The surface this binder covers belongs to a bacterial class I SAM-dependent methyltransferase. It is built mostly from loops and helices, which present aromatic and aliphatic side chains, exposed backbone groups and a scattering of charges.

Target sequence: MESEIKNHYNSDHLTQNIKAALIKAGKDLSNLELKDLSPIDQIHTGGARSSIELFKKLNISSDALVPDTLFLDAGCGIGGSTRLLARQFKCRVIGVDLADKFIEAATFLTQCTHLETLASFQQGSILELPFENNTFDAVLCQHILMNIEDKVAAAKEFFRVLKPGGKVLLHEIAKGENDPLLLPVPWADKSSISFLESWNIMSHIFKEHGFGIESFSDQTSGAIAGWEKFNALSKKRPPRPNALGLGIIFGSDAESFGKNMYTNFKKNVICLVEAVLKKSYNK

The binder is an 88-residue miniprotein that meets this surface with two helices.

Starting sequence: PTREELEQELEDLSTMINFLQMMHAYALRAKVLLEMRAERLRREGGREARREEREARAAIRMYQRALGQLAEAIAELQEAYAETRAML

Modelled complex:
């Protein structure tokens, strides 16, 4: 491997920073609750409540008759959705992410919350998932496809690892009808790592690879309203004494993210979609 | 302040925190992807790849600054949330 001091940025720095932040907040690392982690790991649009509502679309009872119900969190980051899904539905969840430093942090936080019997993590690519065929009852794909160029490979892998009749929960930013994408956005500084695709094309790709569309919801109006509320609150919120709050992002790259996200949604350059896809039964 | 005002303040703080956390999460992944891209370009070599590598590394520095700014804003809003919660 030519990555010499390769990735000294990796899991050690991220996990150490998380530990330090938790200790500074007076938290007991041996016994955290999920709410103690919400300042760190709520990494999806609409927070934990929005994710719970999406998960409910699976229509899976916590009283399931199959003791081996198993979910995949594709692109799990530091495991916030993985832990939430496992806790809320008392199901087993495996998170996968390409970045090993995310996997280390996710594993650490899951141990801190005592969820390791339900939630586990593995380094891997969603373009070549390290799992056998027909393993999962469902796949959660949340806010990852905008960085994935080869959507066909992702669709093929989701199909392969899902049991017949298994489902994909998509919660993704898709290409709207207008151009250009104002950059930077949080997921990309320029087009080299941004691979937005319209819902029409994405749904066609999944249909061609064995999925039916069980449900679809365009969440763009809600996203616009949410960013509008965020911007309004940001203008009203005075910093506390000695606080650097939202004031520290004025004139910064972070300020550009918020402005560009709102503008891109408002001008129909991007949209927010939710969908439930179902793997065809073998005939 | 009334209980209703405190509860509205908690909701407002939660909204701001959620959006900042979302931006932070996407930016963190983008930084990782750019780091991977920069390393591939370094190994590839050649004039064009070196130019693209420099561009990727400039973007990495931008994301690192933005992540720090977002993390500080989130932390301060979370302190405000905790203080407001304690008034209930």
């Amino acid at each position: 491997m030519e990555s010499e001091i390769k990735n000294h940025y990796n899991s050690d720095h991220l996990t150490q920073n998380i530990k330090a932040a938790l200790i500074k907040a007076g938290k007991d690392l041996s016994n955290l609750e999920l709410k103690d982690l919400s300042p760190i790991d709520q990494i999806h649009t609409g927070g934990a409540r929005s994710s719970i509502e999406l998960f409910k679309k699976l229509n899976i009872s916590s009283d399931a008759l199959v003791p081996d119900t198993l979910f995949l969190d594709a692109g799990c980051g530091i495991g916030g959705s993985t832990r939430l899904l496992a806790r809320q539905f008392k199901c087993r969840v495996i998170g996968v992410d390409l970045a090993d430093k995310f996997i280390e942090a996710a594993t650490f936080l899951t141990q801190c919350t005592h969820l390791e019997t339900l939630a586990s993590f593995q380094q891997g690519s969603i373009l070549e998932l390290p799992f056998e065929n027909n393993t999962f009852d469902a796949v959660l794909c949340q806010h990852i496809l905008m960085n994935i160029e080869d959507k066909v490979a992702a669709a093929k892998e989701f199909f392969r690892v899902l049991k017949p009749g298994g489902k994909v929960l998509l919660h993704e930013i898709a290409k709207g009808e207008n151009d250009p994408l104002l950059l930077p956005v949080p997921w990309a500084d320029k087009s080299s790592i941004s691979f937005l695709e319209s819902w029409n094309i994405m749904s066609h790709i999944f249909k061609e690879h064995g999925f039916g569309i069980e449900s679809f919801s365009d969440q763009t109006s809600g996203a616009i309203a949410g960013w509008e509320k965020f911007n309004a609150l940001s203008k009203k919120r005075p910093p506390r004494p000695n606080a650097l709050g939202l004031g520290i992002i004025f004139g910064s790259d972070a300020e550009s993210f918020g402005k560009n996200m709102y503008t891109n949604f408002k001008k129909n350059v991007i949209c927010l979609v939710e969908a439930v896809l179902k793997k065809s039964y073998n005939k | 302040p009334t209980r209703e005002e405190l509860e509205q303040e908690l909701e407002d703080l939660s909204t701001m925190i959620n959006f900042l956390q979302m931006m932070h999460a996407y930016a963190l992944r983008a930084k990782v992807l750019l780091e991977m891209r920069a390393e591939r370009l370094r190994r590839e070599g050649g004039r064009e790849a070196r130019r693209e590598e420099r561009e990727a590394r400039a973007a990495i520095r931008m994301y690192q600054r933005a992540l720090g700014q977002l993390a500080e804003a989130i932390a301060e809003l979370q302190e405000a949330y905790a203080e407001t919660r304690a008034m209930l």

All structures and binding effects described here are predicted by computation, and none was measured in an experiment. Each mutant is compared with the baseline, the best design so far, which at first is the starting sequence.

With D12N, predicted affinity is essentially unchanged. Binder Asp12, on helix 1, rests against target Leu233, and asparagine does the same. The two side chains are similar in size, so this contact probably has little need of the charge. Asp12 stays.

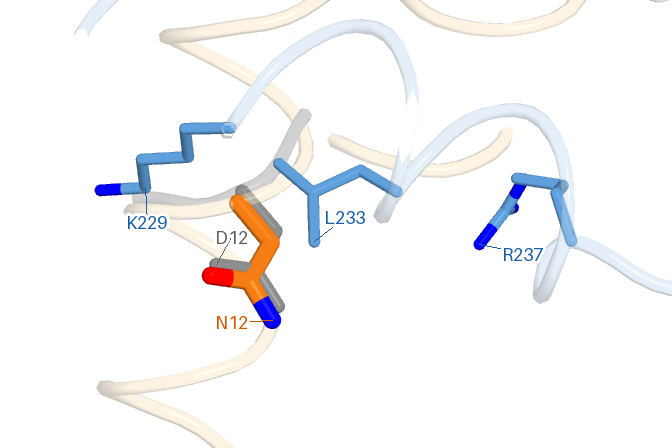
D12N near target Lys229, Leu233 and Arg237, with the old side chain in gray, the new one in orange and target residues in blue. Dashes in these pictures mark polar contacts in a single prediction; the description keeps to bonds found in a majority of the models.

L34I decreases predicted affinity and is dropped. On helix 1, Leu34 touches target Ile193; isoleucine keeps that contact and also meets target Asp189. Farther away, binder Leu13 and Thr15 lose contacts. Branching closer to the backbone may alter how the helix sits, although the local contacts alone do not explain the decrease.

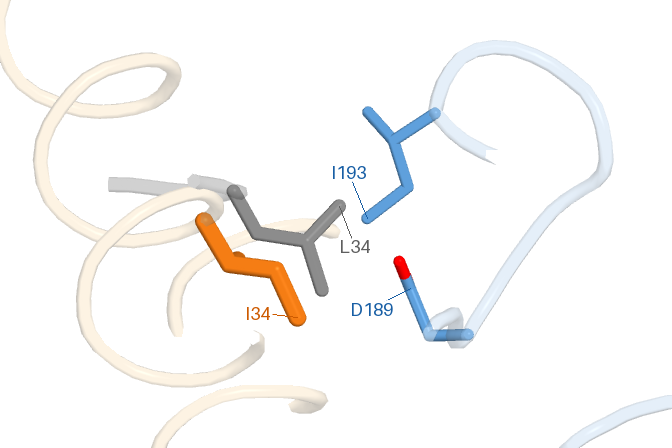
L34I beside target Asp189 and Ile193.

A73M leaves predicted affinity about where it was. The small Ala73 of helix 2 lies against target Gly245, whereas methionine reaches target Ile248, Ile249 and Phe250. That hydrophobic company suits it, but binder Glu72 and Glu76 lose contacts, which may cancel the benefit. The baseline keeps alanine.

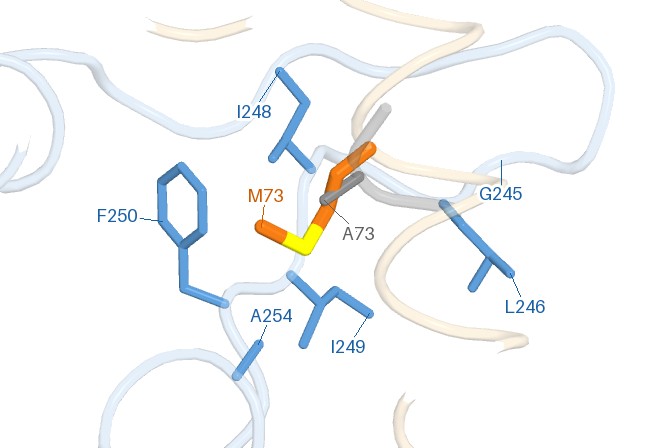
A73M with target Gly245, Ile248, Ile249 and Phe250.

The neighboring mutation E72M also makes little difference to predicted affinity. Methionine preserves the glutamate's contact with target Ile248 and adds target Leu244, while binder Glu76 loses a hydrogen bond to the target backbone. The extra nonpolar contact brings no evident net gain, and Glu72 remains.

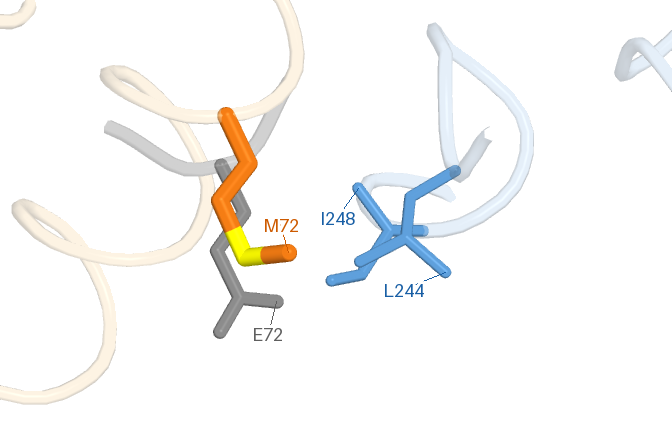
E72M next to target Leu244 and Ile248.

Predicted affinity holds steady with E9D. Glu9, early in helix 1, forms a salt bridge with target Arg237, and the shorter aspartate pairs with target Arg240 instead. This basic loop seems able to accommodate either acid. The mutation is not adopted.

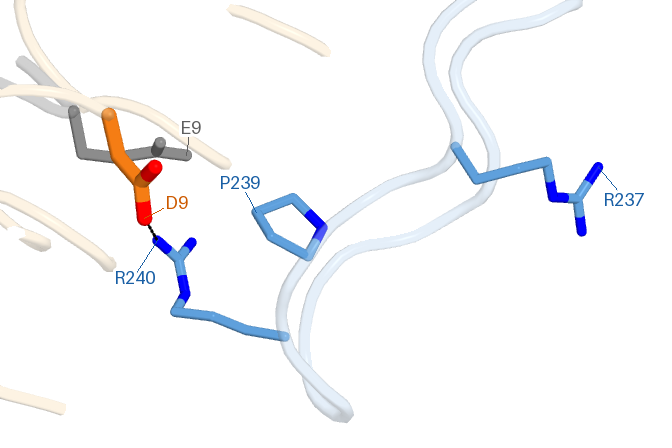
E9D alongside target Arg237, Pro239 and Arg240.

Y26I increases predicted affinity. Tyr26, on helix 1, sits among target His143, Met146, Pro186 and Trp187 and hydrogen-bonds to the histidine. Isoleucine gives up that bond but touches the same residues. The binder also shifts on the target: its Asp12 gains a salt bridge to target Lys229 and its Phe19 reaches target Ala223, while its Glu9 and Leu13 leave target Arg237.

A compact aliphatic side chain may fit this largely nonpolar pocket more comfortably and let the helix settle differently. A hydrogen bond, then, is not by itself a reason to keep a residue. This mutant becomes the baseline.

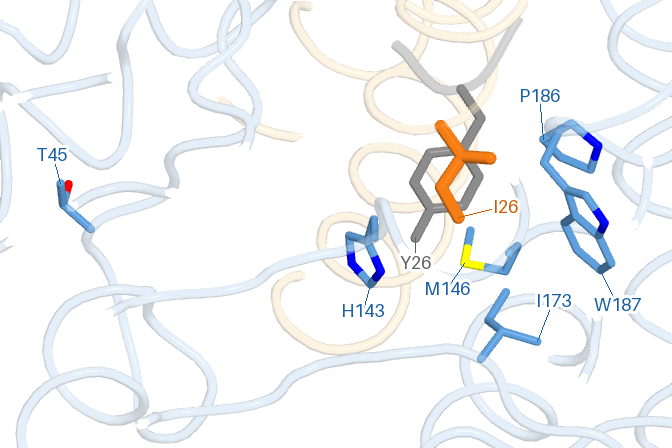
Y26I among target His143, Met146, Pro186 and Trp187.

On that background, Q21L has no appreciable effect on predicted affinity. Gln21 of helix 1 contacts target Gln42 and hydrogen-bonds to the backbone of target Ile43. Leucine cannot make that bond and leans on target Pro39 instead. Polar and nonpolar contacts appear to trade about evenly, so Gln21 is retained.

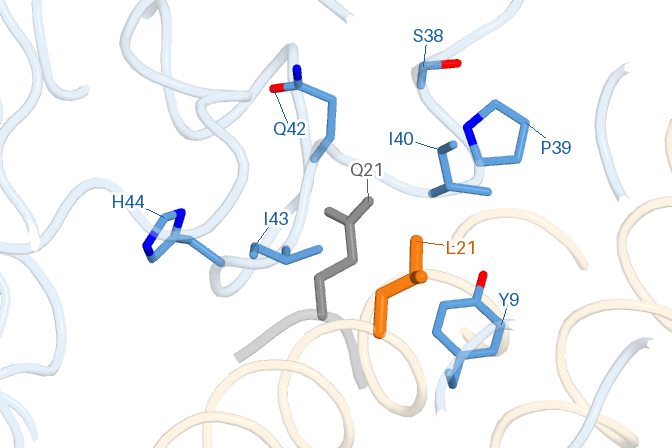
Q21L near target Pro39, Gln42 and Ile43.

E76D is likewise neutral for predicted affinity. On helix 2, Glu76 touches target Gly245 and hydrogen-bonds to the backbone of target Leu246; the shorter aspartate only grazes target Arg240 and Ala243. New salt bridges from binder Glu9 and Glu83 to target Arg237 and Arg240, respectively, may compensate. The baseline does not change.

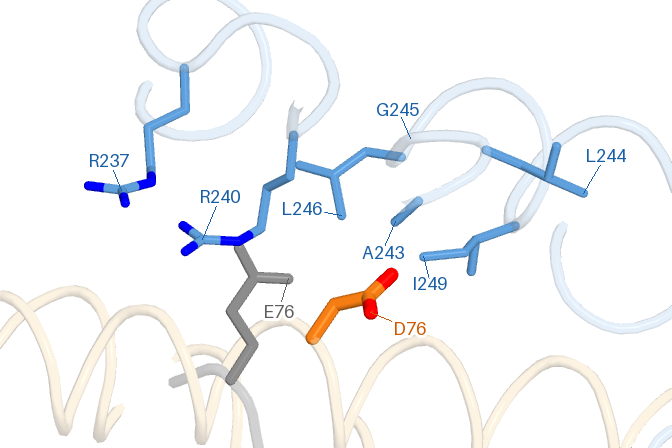
E76D with target Arg240, Ala243, Gly245 and Leu246.

For Q64T, predicted affinity stays level. Gln64 of helix 2 has no lasting partner on the target, while threonine meets target Tyr9 and Asn10 and hydrogen-bonds to the tyrosine's backbone. The contacts do not reveal why this brings no gain, and the mutation is set aside.

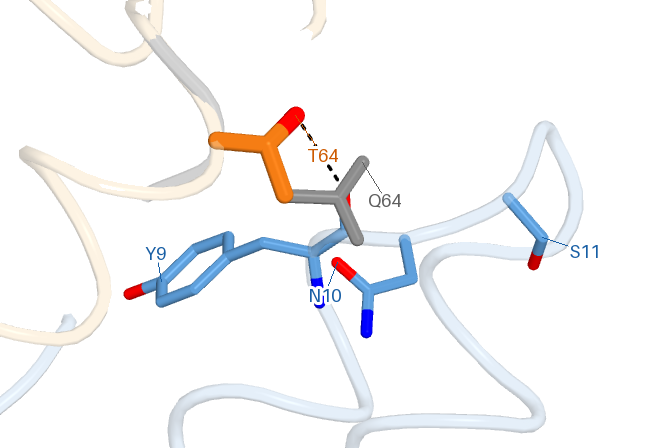
Q64T beside target Tyr9, Asn10 and Ser11.

Predicted affinity decreases with L33Q. Leu33, on helix 1, lies against target Asn147, but glutamine makes no persistent contact. Although two amides could in principle hydrogen-bond, the flexible glutamine may prefer water, while leucine supplies a surface to pack against. A polar target residue need not call for a polar partner. Leu33 stays.

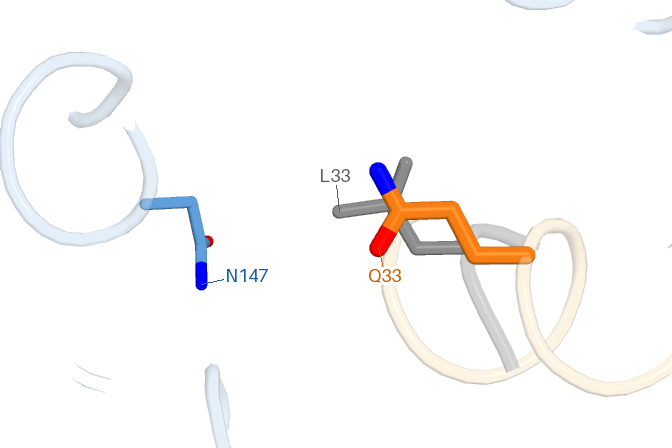
L33Q opposite target Asn147.

N18T produces no clear change in predicted affinity. Asn18 of helix 1 contacts target Arg49, whereas threonine merely brushes target Thr45 and Ser50. Either the lost contact contributes little, or gains elsewhere, including a salt bridge from binder Glu9 to target Arg237, offset it. Asparagine is kept.

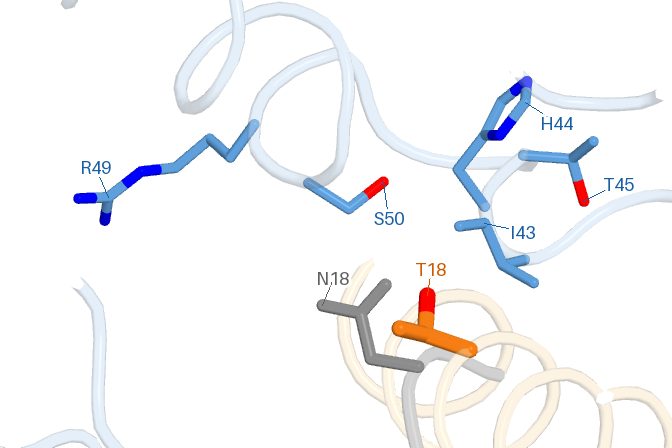
N18T near target Thr45, Arg49 and Ser50.

With A30Y, predicted affinity increases. Ala30, one turn along helix 1 from Ile26, touches only target Trp187. Tyrosine keeps that contact, extends across target Ala188, Asp189 and Ile193, and hydrogen-bonds to the aspartate. Its ring plausibly fills space that alanine leaves open, while its hydroxyl suits the acidic side chain.

These gains apparently outweigh losses elsewhere, including a salt bridge between binder Glu55 and target Lys190. The contributions of ring and hydroxyl cannot be separated from this mutant alone. The baseline is now Y26I+A30Y.

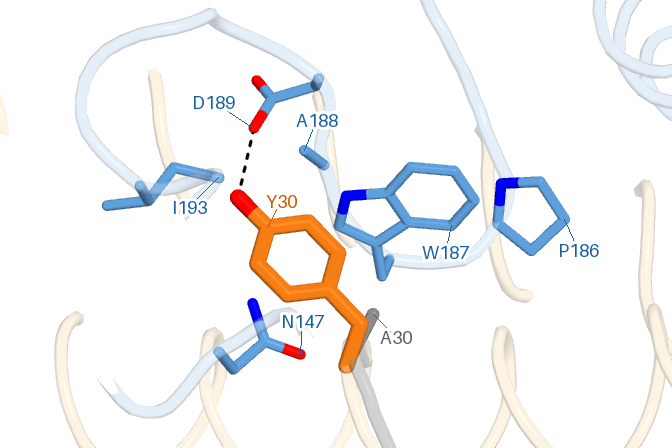
A30Y with target Trp187, Ala188, Asp189 and Ile193.

S14N leaves predicted affinity much the same. Ser14 of helix 1 hydrogen-bonds to the backbone of target Gly46, while asparagine makes only glancing contact with target Gly47. The serine's bond therefore looks dispensable, though nothing favors replacing it, and Ser14 remains.

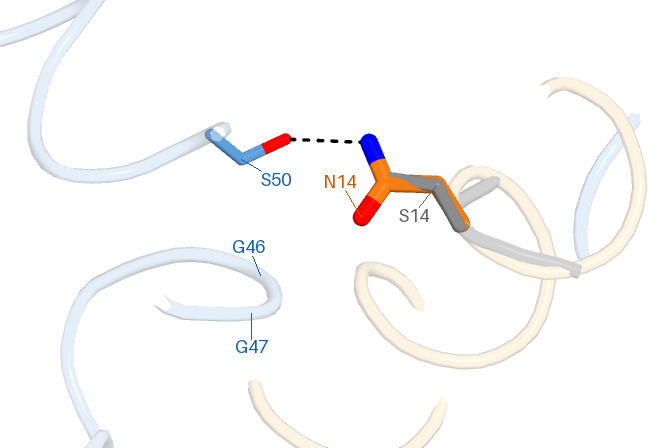
S14N beside target Gly46, Gly47 and Ser50.

Q8E scarcely moves predicted affinity. Neither glutamine nor glutamate engages the target consistently from this early position in helix 1, so the added charge presumably finds no stable partner. It is not carried forward.

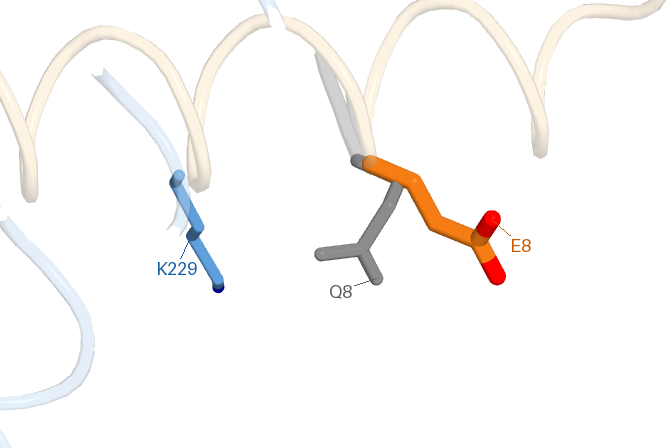
Q8E shown with target Lys229.

L28F gives about the same predicted affinity as the baseline. Leu28 of helix 1 contacts target Phe102, and phenylalanine adds target Leu14 and Ile78. The hydrophobic patch accepts the ring, but leucine may already supply most of the useful packing. Leu28 is retained.

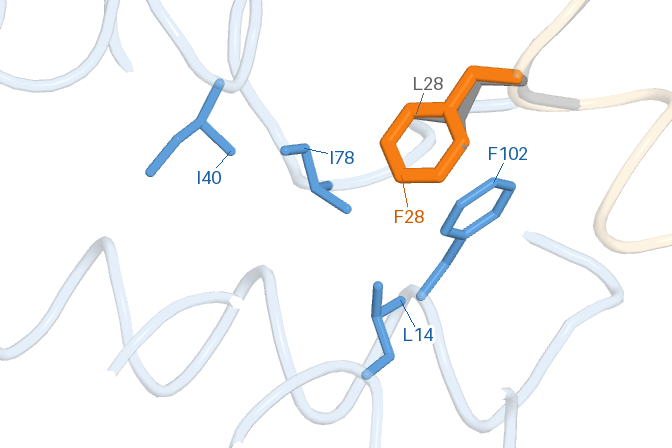
L28F among target Leu14, Ile78 and Phe102.

The best design overall is Y26I+A30Y. It shows a large increase in predicted affinity over the starting design, and its interface is modelled with confidence.

Final sequence: PTREELEQELEDLSTMINFLQMMHAIALRYKVLLEMRAERLRREGGREARREEREARAAIRMYQRALGQLAEAIAELQEAYAETRAML

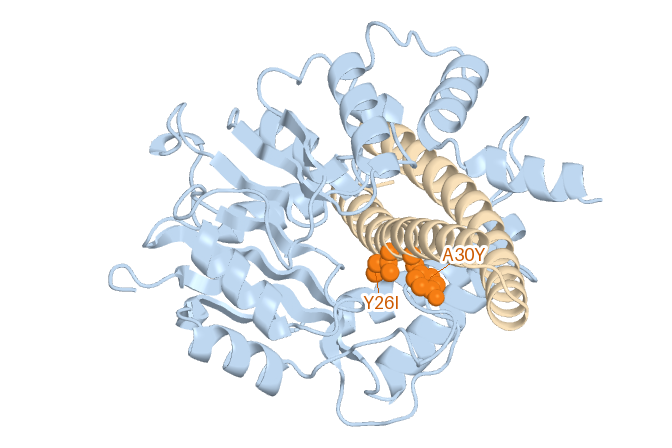
The final complex, with the target in pale blue, the binder in pale orange and the side chains of Y26I+A30Y as orange spheres.

The predictions favor a binder whose helix 1 fits closely around target Trp187 and its neighbors. They prefer compact, nonpolar isoleucine over tyrosine at binder position 26, and a tyrosine that reaches target Asp189 over alanine at position 30. Leucine is preferred at 33 and 34, where polar glutamine and beta-branched isoleucine, respectively, are the substitutions to avoid.

In the final model, binder Phe19, Met22 and Met23 supply further hydrophobic packing, binder Tyr63 hydrogen-bonds to the target backbone, and binder Arg29 and Arg65 pair with target Asp97 and Asp253. These positions are not varied, so their importance is inferred from structure alone. Larger hydrophobic residues at binder positions 28, 72 and 73 bring no predicted advantage, nor do the polar swaps tried elsewhere. What the predictions reward most clearly is side-chain size and shape matched to the target at binder positions 26, 30, 33 and 34.